Biochemist: The target is 5-formyltetrahydrofolate cyclo-ligase from Thiopseudomonas alkaliphila.

Target sequence: MNLNLAPTDLSNRRLLRAQLRKLRRSLSAVQQQQASLKVIKHLRSHPWYWSAQHIALYQAADGELNLAPLINVLLADKKMVYLPVLAKWPRTQMSFQRITADSCYQANRFGLAEPLSNASQQRSAWALDLVLMPLVGFDKQGNRLGMGGGFYDRAFASVRVKQPKLMGVAHSVQQVEQLTAAAWDVPLDAVLTEQQLTVFTTD

Starting minibinder: SMESLLRSIISILESITEALASIVEFLKNLTKKLAKAGDEKNADRANRLYVFFFSVYYDVRMIAEAVFDALDEYLEEQKKKKKN

Predicted starting complex, target first:
């Protein structure tokens, strides 16, 4: 289905986001728990995981695929693990804070848990190896739909720096037939769902 | 009406995002062209402008989301008044 989802069509994109968020929230607790375990298996079976040392991920909210069990696996596999922290200024800037088993957390201005900020333990977005980011929707070509604020798009916008591998994380039910991407959208290198890890070949 | 006002603001914001999207696309392409031509100083200047307008584009989209939230809240309040 070819949806009219031009990036400037704010009304239709908002409607699609609402529909997919409702679908994501409808998953049972058992489905969520199984998805969390299946994504660990799929990720650890892929060479990008074993070649990556600096890995960023997210803390799940609003029905997002829960990566908390993966954090424990990453730390056990001796990876350097990061979570996003929202800057006070500029308010749309996102930094990547290293975490350990002993990290402390607080609510950010959106009410979401984030680790306590420590500038000496932060890593530049371009210096990460692998970034696991949440999605609202995705298509078979690797086009994605996010929450609309563009925090990840802003973090990886520059075309003058080397980018890490960008992997979207979603439940398989969040897949749509086709999304229209803006030319400036930051593309995904892969998508990870409870069913599989799919790499998008660009060369 | 309040609904009409909010929808008018959204329409204006959509027009602004379309203009910003054009600027963003132009600057991204210019950055790539200058880099390919070996003009590294101007490629860096174009990239800084690209990142700046990219951020402004998303700031306007965030404002639009706030206006959409206000419209949704207003419409839900009107539904509750009609049911009562």
């Amino acid at each position: 289905m070819n949806l009219n989802l031009a990036p400037t069509d704010l009304s239709n994109r908002r409607l699609l986001r609402a529909q997919l968020r409702k679908l994501r929230r409808s998953l049972s607790a058992v489905q969520q728990q199984q998805a969390s375990l299946k994504v660990i298996k799929h990720l650890r079976s892929h060479p990008w995981y074993w070649s990556a040392q600096h890995i960023a991920l997210y803390q799940a909210a609003d029905g997002e695929l829960n990566l908390a069990p993966l954090i424990n696996v990453l730390l056990a596999d001796k990876k350097m693990v990061y979570l996003p922290v929202l800057a006070k200024w500029p308010r749309t800037q996102m930094s990547f804070q290293r975490i350990t088993a002993d990290s402390c957390y607080q609510a950010n201005r959106f009410g979401l848990a984030e680790p306590l900020s420590n500038a000496s333990q932060q890593r530049s977005a371009w210096a990460l190896d692998l970034v696991l980011m949440p999605l609202v929707g995705f298509d078979k070509q690797g086009n994605r739909l996010g929450m609309g604020g563009g925090f990840y798009d802003r973090a990886f916008a520059s075309v003058r720096v080397k980018q890490p591998k960008l992997m979207g994380v979603a439940h398989s039910v969040q897949q749509v037939e086709q999304l229209t991407a803006a030319a400036w959208d930051v593309p995904l290198d892969a998508v990870l769902t409870e069913q599989q890890l799919t790499v998008f070949t660009t060369d | 009406s309040m609904e009409s006002l909010l929808r008018s603001i959204i329409s204006i914001l959509e027009s602004i995002t379309e203009a910003l999207a054009s600027i963003v696309e132009f600057l991204k392409n210019l950055t790539k062209k200058l880099a390919k031509a070996g003009d590294e100083k101007n490629a860096d200047r174009a990239n800084r402008l690209y990142v700046f307008f990219f951020s402004v584009y998303y700031d306007v989209r965030m404002i639009a989301e706030a206006v959409f939230d206000a419209l949704d809240e207003y419409l839900e309040e009107q539904k509750k008044k009609k049911k009562n």

Every structure and binding outcome here is predicted by computation, not measured. What happens in the first step, with the binder swaps E18N/A43Y?

Structural biologist: Binder E18, on helix 1, rests against target T8, and A43, on helix 2, grazes target R160. Predicted binding is weaker, so the starting design remains the parent sequence. No reliable pose emerges, so crowding of R160 by the tyrosine is only a guess.

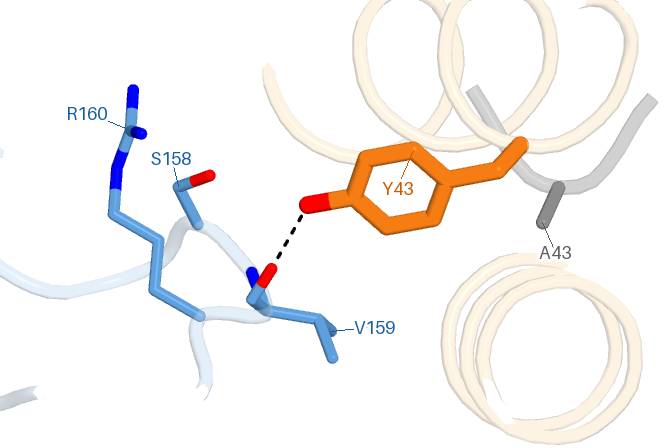
Binder swap A43Y beside target S158, V159 and R160, with the old side chain gray, the new one orange and target residues blue. Throughout, dashed lines are the polar contacts of just the one model drawn; the text follows the consensus of the predictions, so the two can differ.

Biochemist: What about E14Q/M62H?

Structural biologist: Binder E14 touches target L10 and hydrogen-bonds to the S11 backbone, close to the like-charged D9. Binder M62 lies against target G149. The variant ranks lower and is dropped. Its placement is too uncertain to show which swap costs more.

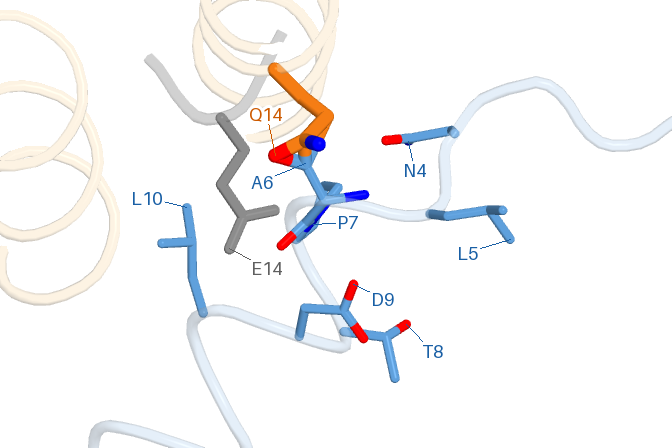
Binder swap E14Q with target residues N4 through L10.

Biochemist: And Y58D/F68W?

Structural biologist: Binder Y58 covers target G149, G150, D153 and R154, hydrogen-bonding to D153, while F68 sits against target L10, S11 and R14. Predicted binding is far weaker, and the parent sequence stays. There is no dependable pose, but trading a well-packed ring for a negative charge beside D153 is a plausible cause. Tryptophan's bulk may contribute.

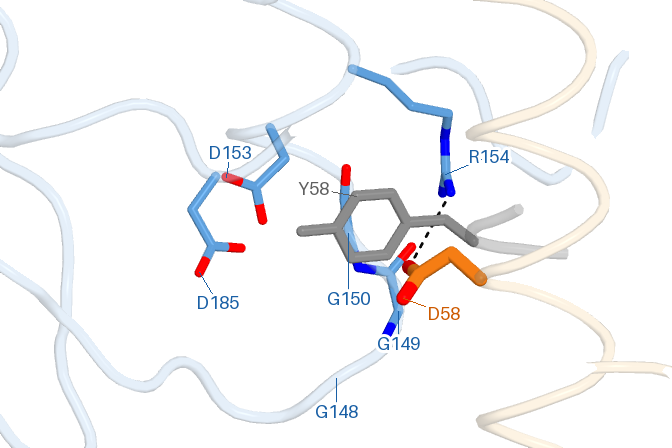
Binder swap Y58D among target G149, G150, D153 and R154.

Biochemist: How does A35K/S55Q fare?

Structural biologist: Binder A35 just reaches target R160, and S55 hydrogen-bonds to target R154. The pair is predicted to destabilize the complex and is discarded. Without a trustworthy structure, I can only suggest that lysine repels R160 or that glutamine is too long for serine's place.

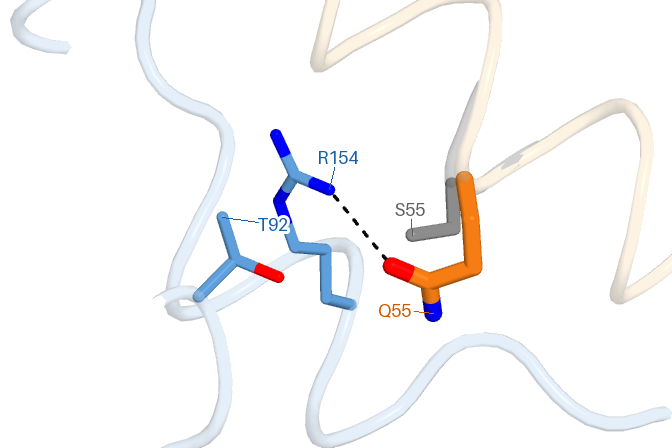
Binder swap S55Q near target T92 and R154.

Biochemist: What does V24Y/A35D do?

Structural biologist: Binder V24 leans on target W184, and A35 again borders target R160. This ranks lower, so neither swap is kept. D35 forms a salt bridge with R160 and a hydrogen bond to the target's V161 backbone, but Y24 only brushes target A183. The binder shifts, and its E14 leaves target L10 and S11. Perhaps tyrosine cannot fit against W184 as valine does.

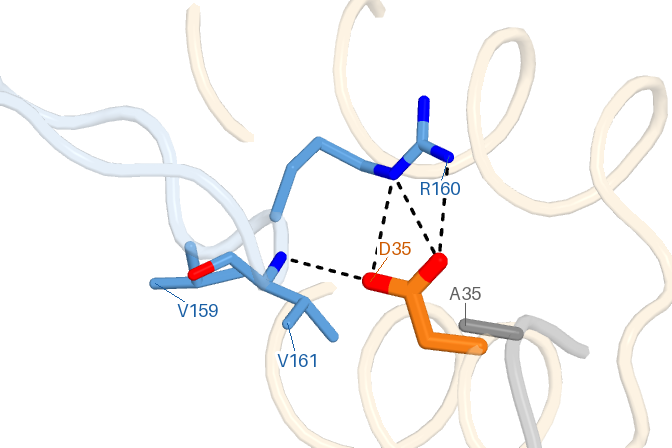
Binder swap A35D by target V159, R160 and V161, with the old binder laid onto the new pose.

Biochemist: What comes of F54N/F68M?

Structural biologist: Binder F54 presses against target D153, R154, A157 and W184, and F68 against target L10, S11 and R14. Predicted binding is stronger, and this becomes the parent sequence. M68 keeps the same partners, while N54 meets its neighbours only lightly. Binder Y58 and R61 gain hydrogen bonds to target D185 and the G148 backbone respectively, though binder Y57 loses a hydrogen bond and E65 a salt bridge. A smaller residue at 54 may let the helix settle, but neither swap is tested alone.

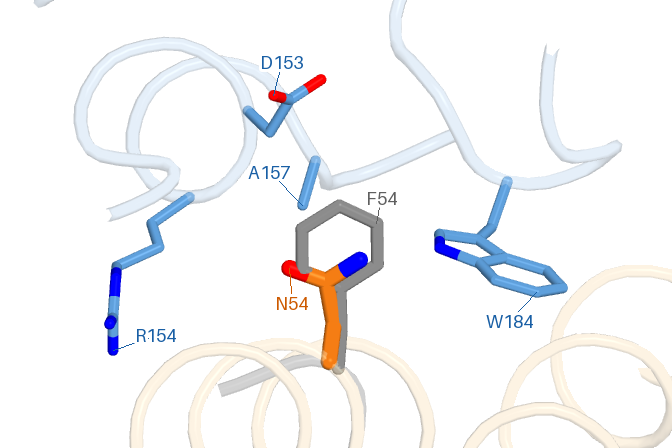
Binder swap F54N among target D153, R154, A157 and W184.

Biochemist: And T17L/N47D on that background?

Structural biologist: Binder T17 contacts target L10. N47 hydrogen-bonds to target S158 and the V159 backbone, alongside R160. The pair is predicted to stabilize the complex, and both carry forward. D47 preserves those hydrogen bonds, L17 only skims L10, and binder Y50 gains packing on target V159 and W184. Binder Y58 loses its bond to target D153. A negative charge near R160 could explain the gain, although D47 shows no salt bridge.

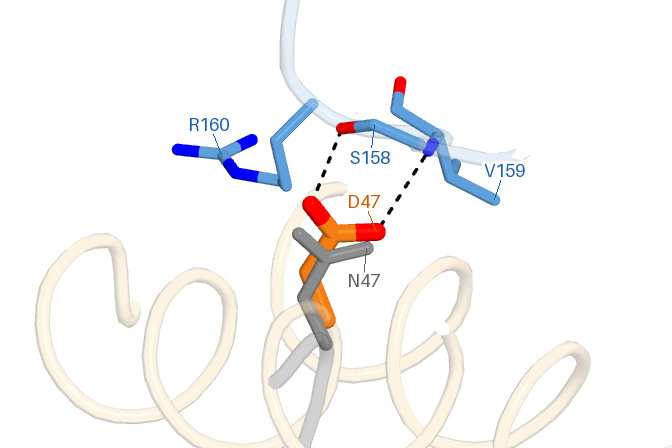
Binder swap N47D beside target S158, V159 and R160.

Biochemist: How about E14V/M62H?

Structural biologist: In this parent sequence, E14 touches target P7, and M62 spans target T92 and G149. The variant ranks lower and is set aside. V14 still meets P7, but H62 makes only glancing contact with target G148 and G149. Both steps containing M62H lose ground, which suggests, without proving, that methionine's flexible chain suits this loop better.

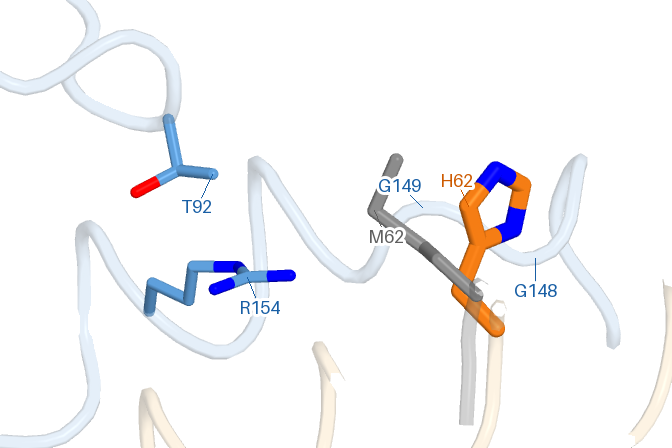
Binder swap M62H near target T92, G148 and G149.

Biochemist: What happens with D47A/D72N?

Structural biologist: Binder D47 hydrogen-bonds to the target loop at S158 and V159, and D72 makes a salt bridge with target R14. Predicted binding is much weaker, so both aspartates stay. The pose is unreliable, but alanine cannot make side-chain hydrogen bonds and asparagine lacks the charge, so separate anchors probably suffer together.

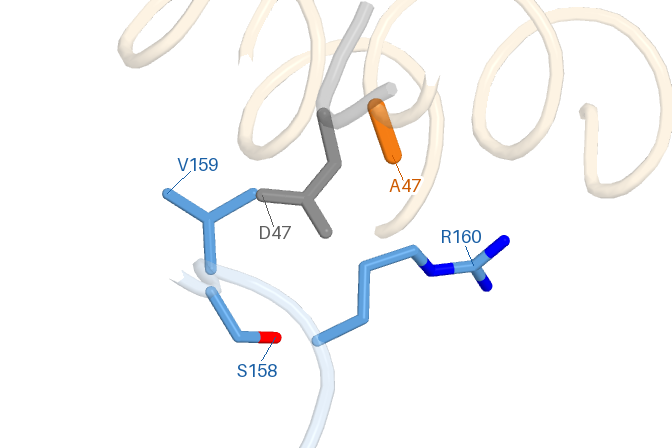
Binder swap D47A beside target S158, V159 and R160.

Biochemist: And N54V/S55N?

Structural biologist: Binder N54 lightly contacts target D153, R154, A157 and W184, while S55 hydrogen-bonds to R154. This ranks higher and becomes the parent sequence. V54 still makes little contact, but N55 keeps the hydrogen bonding and also nestles against R154. Binder V51 reaches target A157, and Y58 regains its bond to target D153. Asparagine may be long enough to add packing without glutamine's excess reach, though valine's greater tolerance of helices could also help.

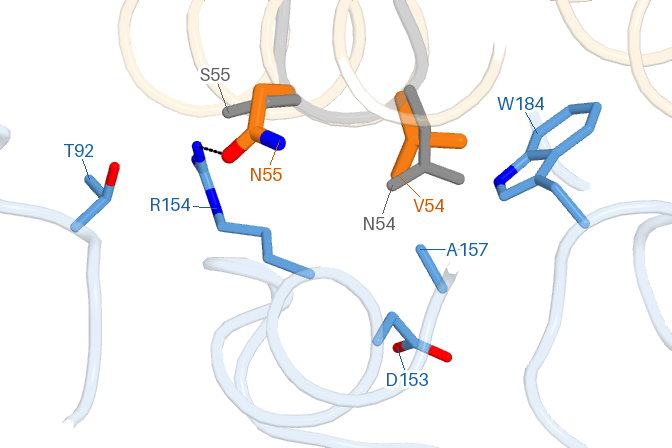
Binder swaps N54V/S55N with target D153, R154, A157 and W184.

Biochemist: What does K32L/F53Y do?

Structural biologist: Neither binder residue has a consistent partner on the target. Predicted binding is essentially unchanged, and the parent sequence stands. L32 just brushes target V159 and Y53 stays unengaged, so these positions probably contribute little.

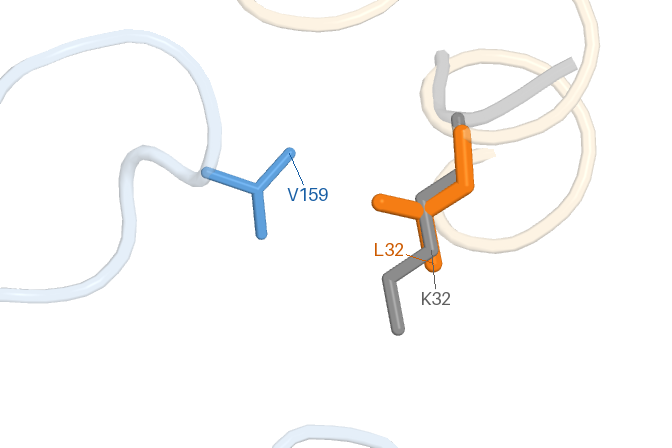
Binder swap K32L near target V159.

Biochemist: How does E14M/V54M fare?

Structural biologist: Binder E14 now only grazes target L10, as V54 does target D153, A157 and W184. The pair is predicted to destabilize the complex greatly and is dropped. Yet M14 lies along target L5, A6, P7 and L10, and M54 against R154, A157 and W184. Meanwhile, binder E25 and Y50 lose packing on target A183 and A157, and Y58 loses its bond to target D153. Bulk at 54 may displace useful neighbours, consistent with the gain when phenylalanine is replaced.

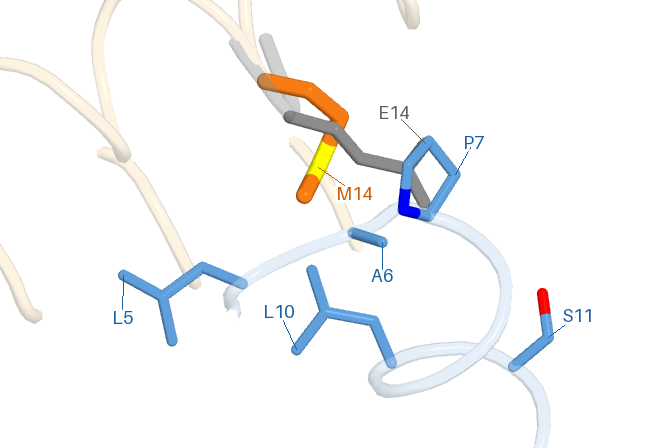
Binder swap E14M along target L5, A6, P7 and L10.

Biochemist: What about E14L/R61Q?

Structural biologist: Binder E14 has that faint contact with target L10. Binder R61 rests on L10 too, near the like-charged target R13 and R17. The variant ranks about level and is not adopted. L14 contacts target P7 and L10, while Q61 keeps L10 and hydrogen-bonds to the target's G148 backbone. The contacts don't explain why removing the apparent repulsion brings no gain.

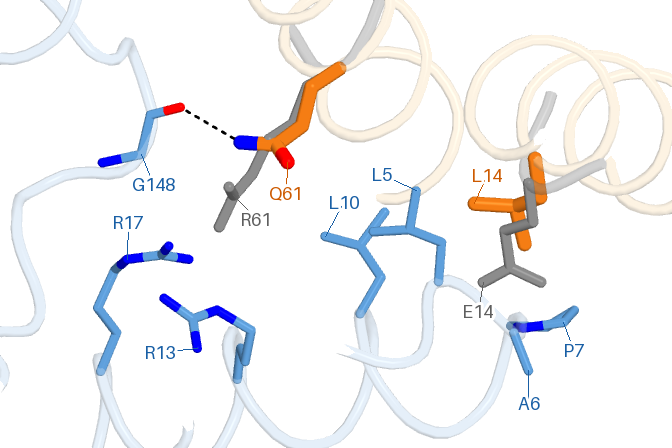
Binder swaps E14L/R61Q with target P7, L10, R13, R17 and G148.

Biochemist: And E40D/M68D?

Structural biologist: Binder E40 forms a salt bridge with target R160, and M68 covers target L10, S11 and R14. Predicted binding is weaker, leaving the parent sequence in place. D40 retains the bridge, and D68 makes its own to R14 but gives up the packing. That suggests nonpolar coverage matters more here than another charge pair, though shortening residue 40 may also cost something.

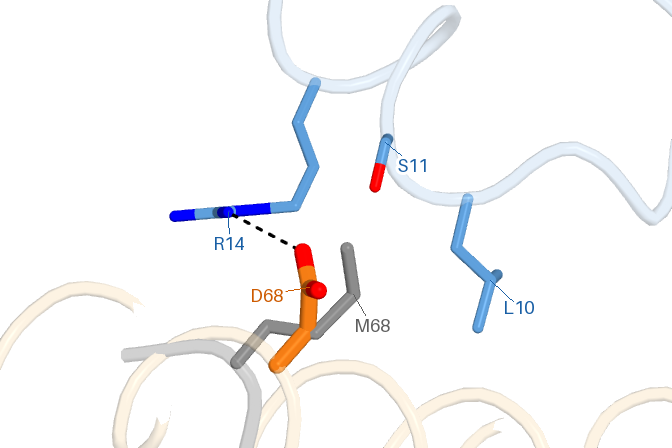
Binder swap M68D beside target L10, S11 and R14.

Biochemist: What comes of D47Q/M62E?

Structural biologist: Binder D47 hydrogen-bonds to target S158 and V159 and touches R160, while M62 sits on target T92 and G149. This ranks far lower and is discarded. Q47 keeps the hydrogen bonds, but E62 scarcely reaches T92, and binder V51 loses target S158. Lost methionine packing and a longer, uncharged residue at 47 are both plausible causes.

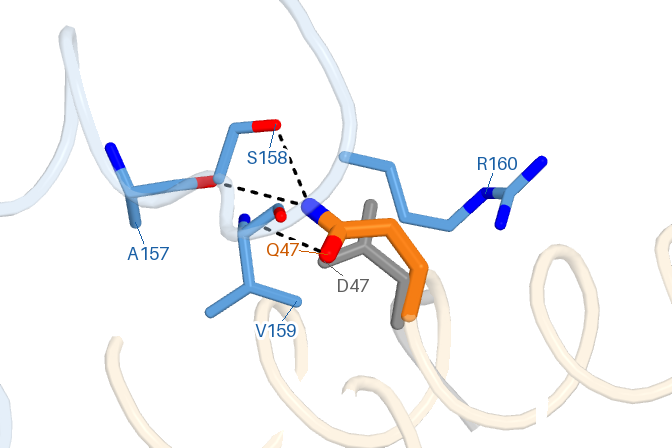
Binder swap D47Q beside target A157, S158, V159 and R160.

Biochemist: Which design is best overall?

Structural biologist: The one carrying T17L/N47D/F54V/S55N/F68M. It ranks far higher than the start, with a confidently predicted interface.

Final sequence: SMESLLRSIISILESILEALASIVEFLKNLTKKLAKAGDEKNADRADRLYVFFVNVYYDVRMIAEAVMDALDEYLEEQKKKKKN

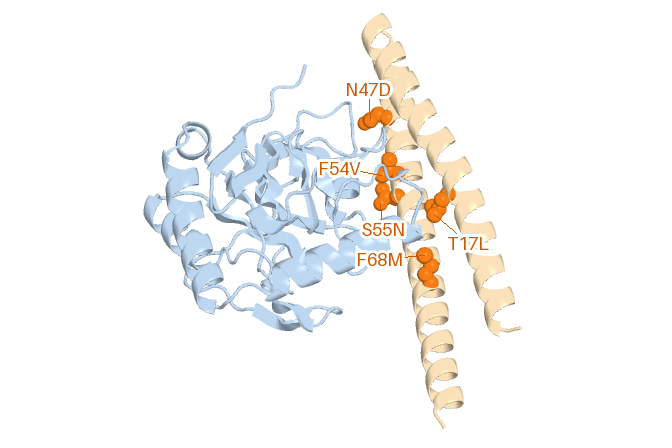
The whole final complex, with the target pale blue, the binder pale orange and side chains that differ from the start as orange spheres.

Biochemist: So what does this target want from a binder?

Structural biologist: The predictions favor acidic residues facing its arginines: binder E40, D44 and D47 around target R160, D59 at target R154, and E65, D69 and D72 at target R14. They also favor nonpolar cover for target W184, from binder A21, V24, Y50 and Y57. Centrally, the preferred binder has tyrosine at 58, a compact residue at 54, and short hydrogen-bonding side chains at 47 and 55. Methionine suits 62, against target T92 and G149, and 68, against target L10, S11 and R14.

The predictions disfavor bulk at binder positions 24 and 54, acids at 58, 62 and 68, and stripping the aspartates from 47 and 72. Extra contacts at 14 bring no evident benefit. Because the swaps come in pairs, each single-position preference remains an inference.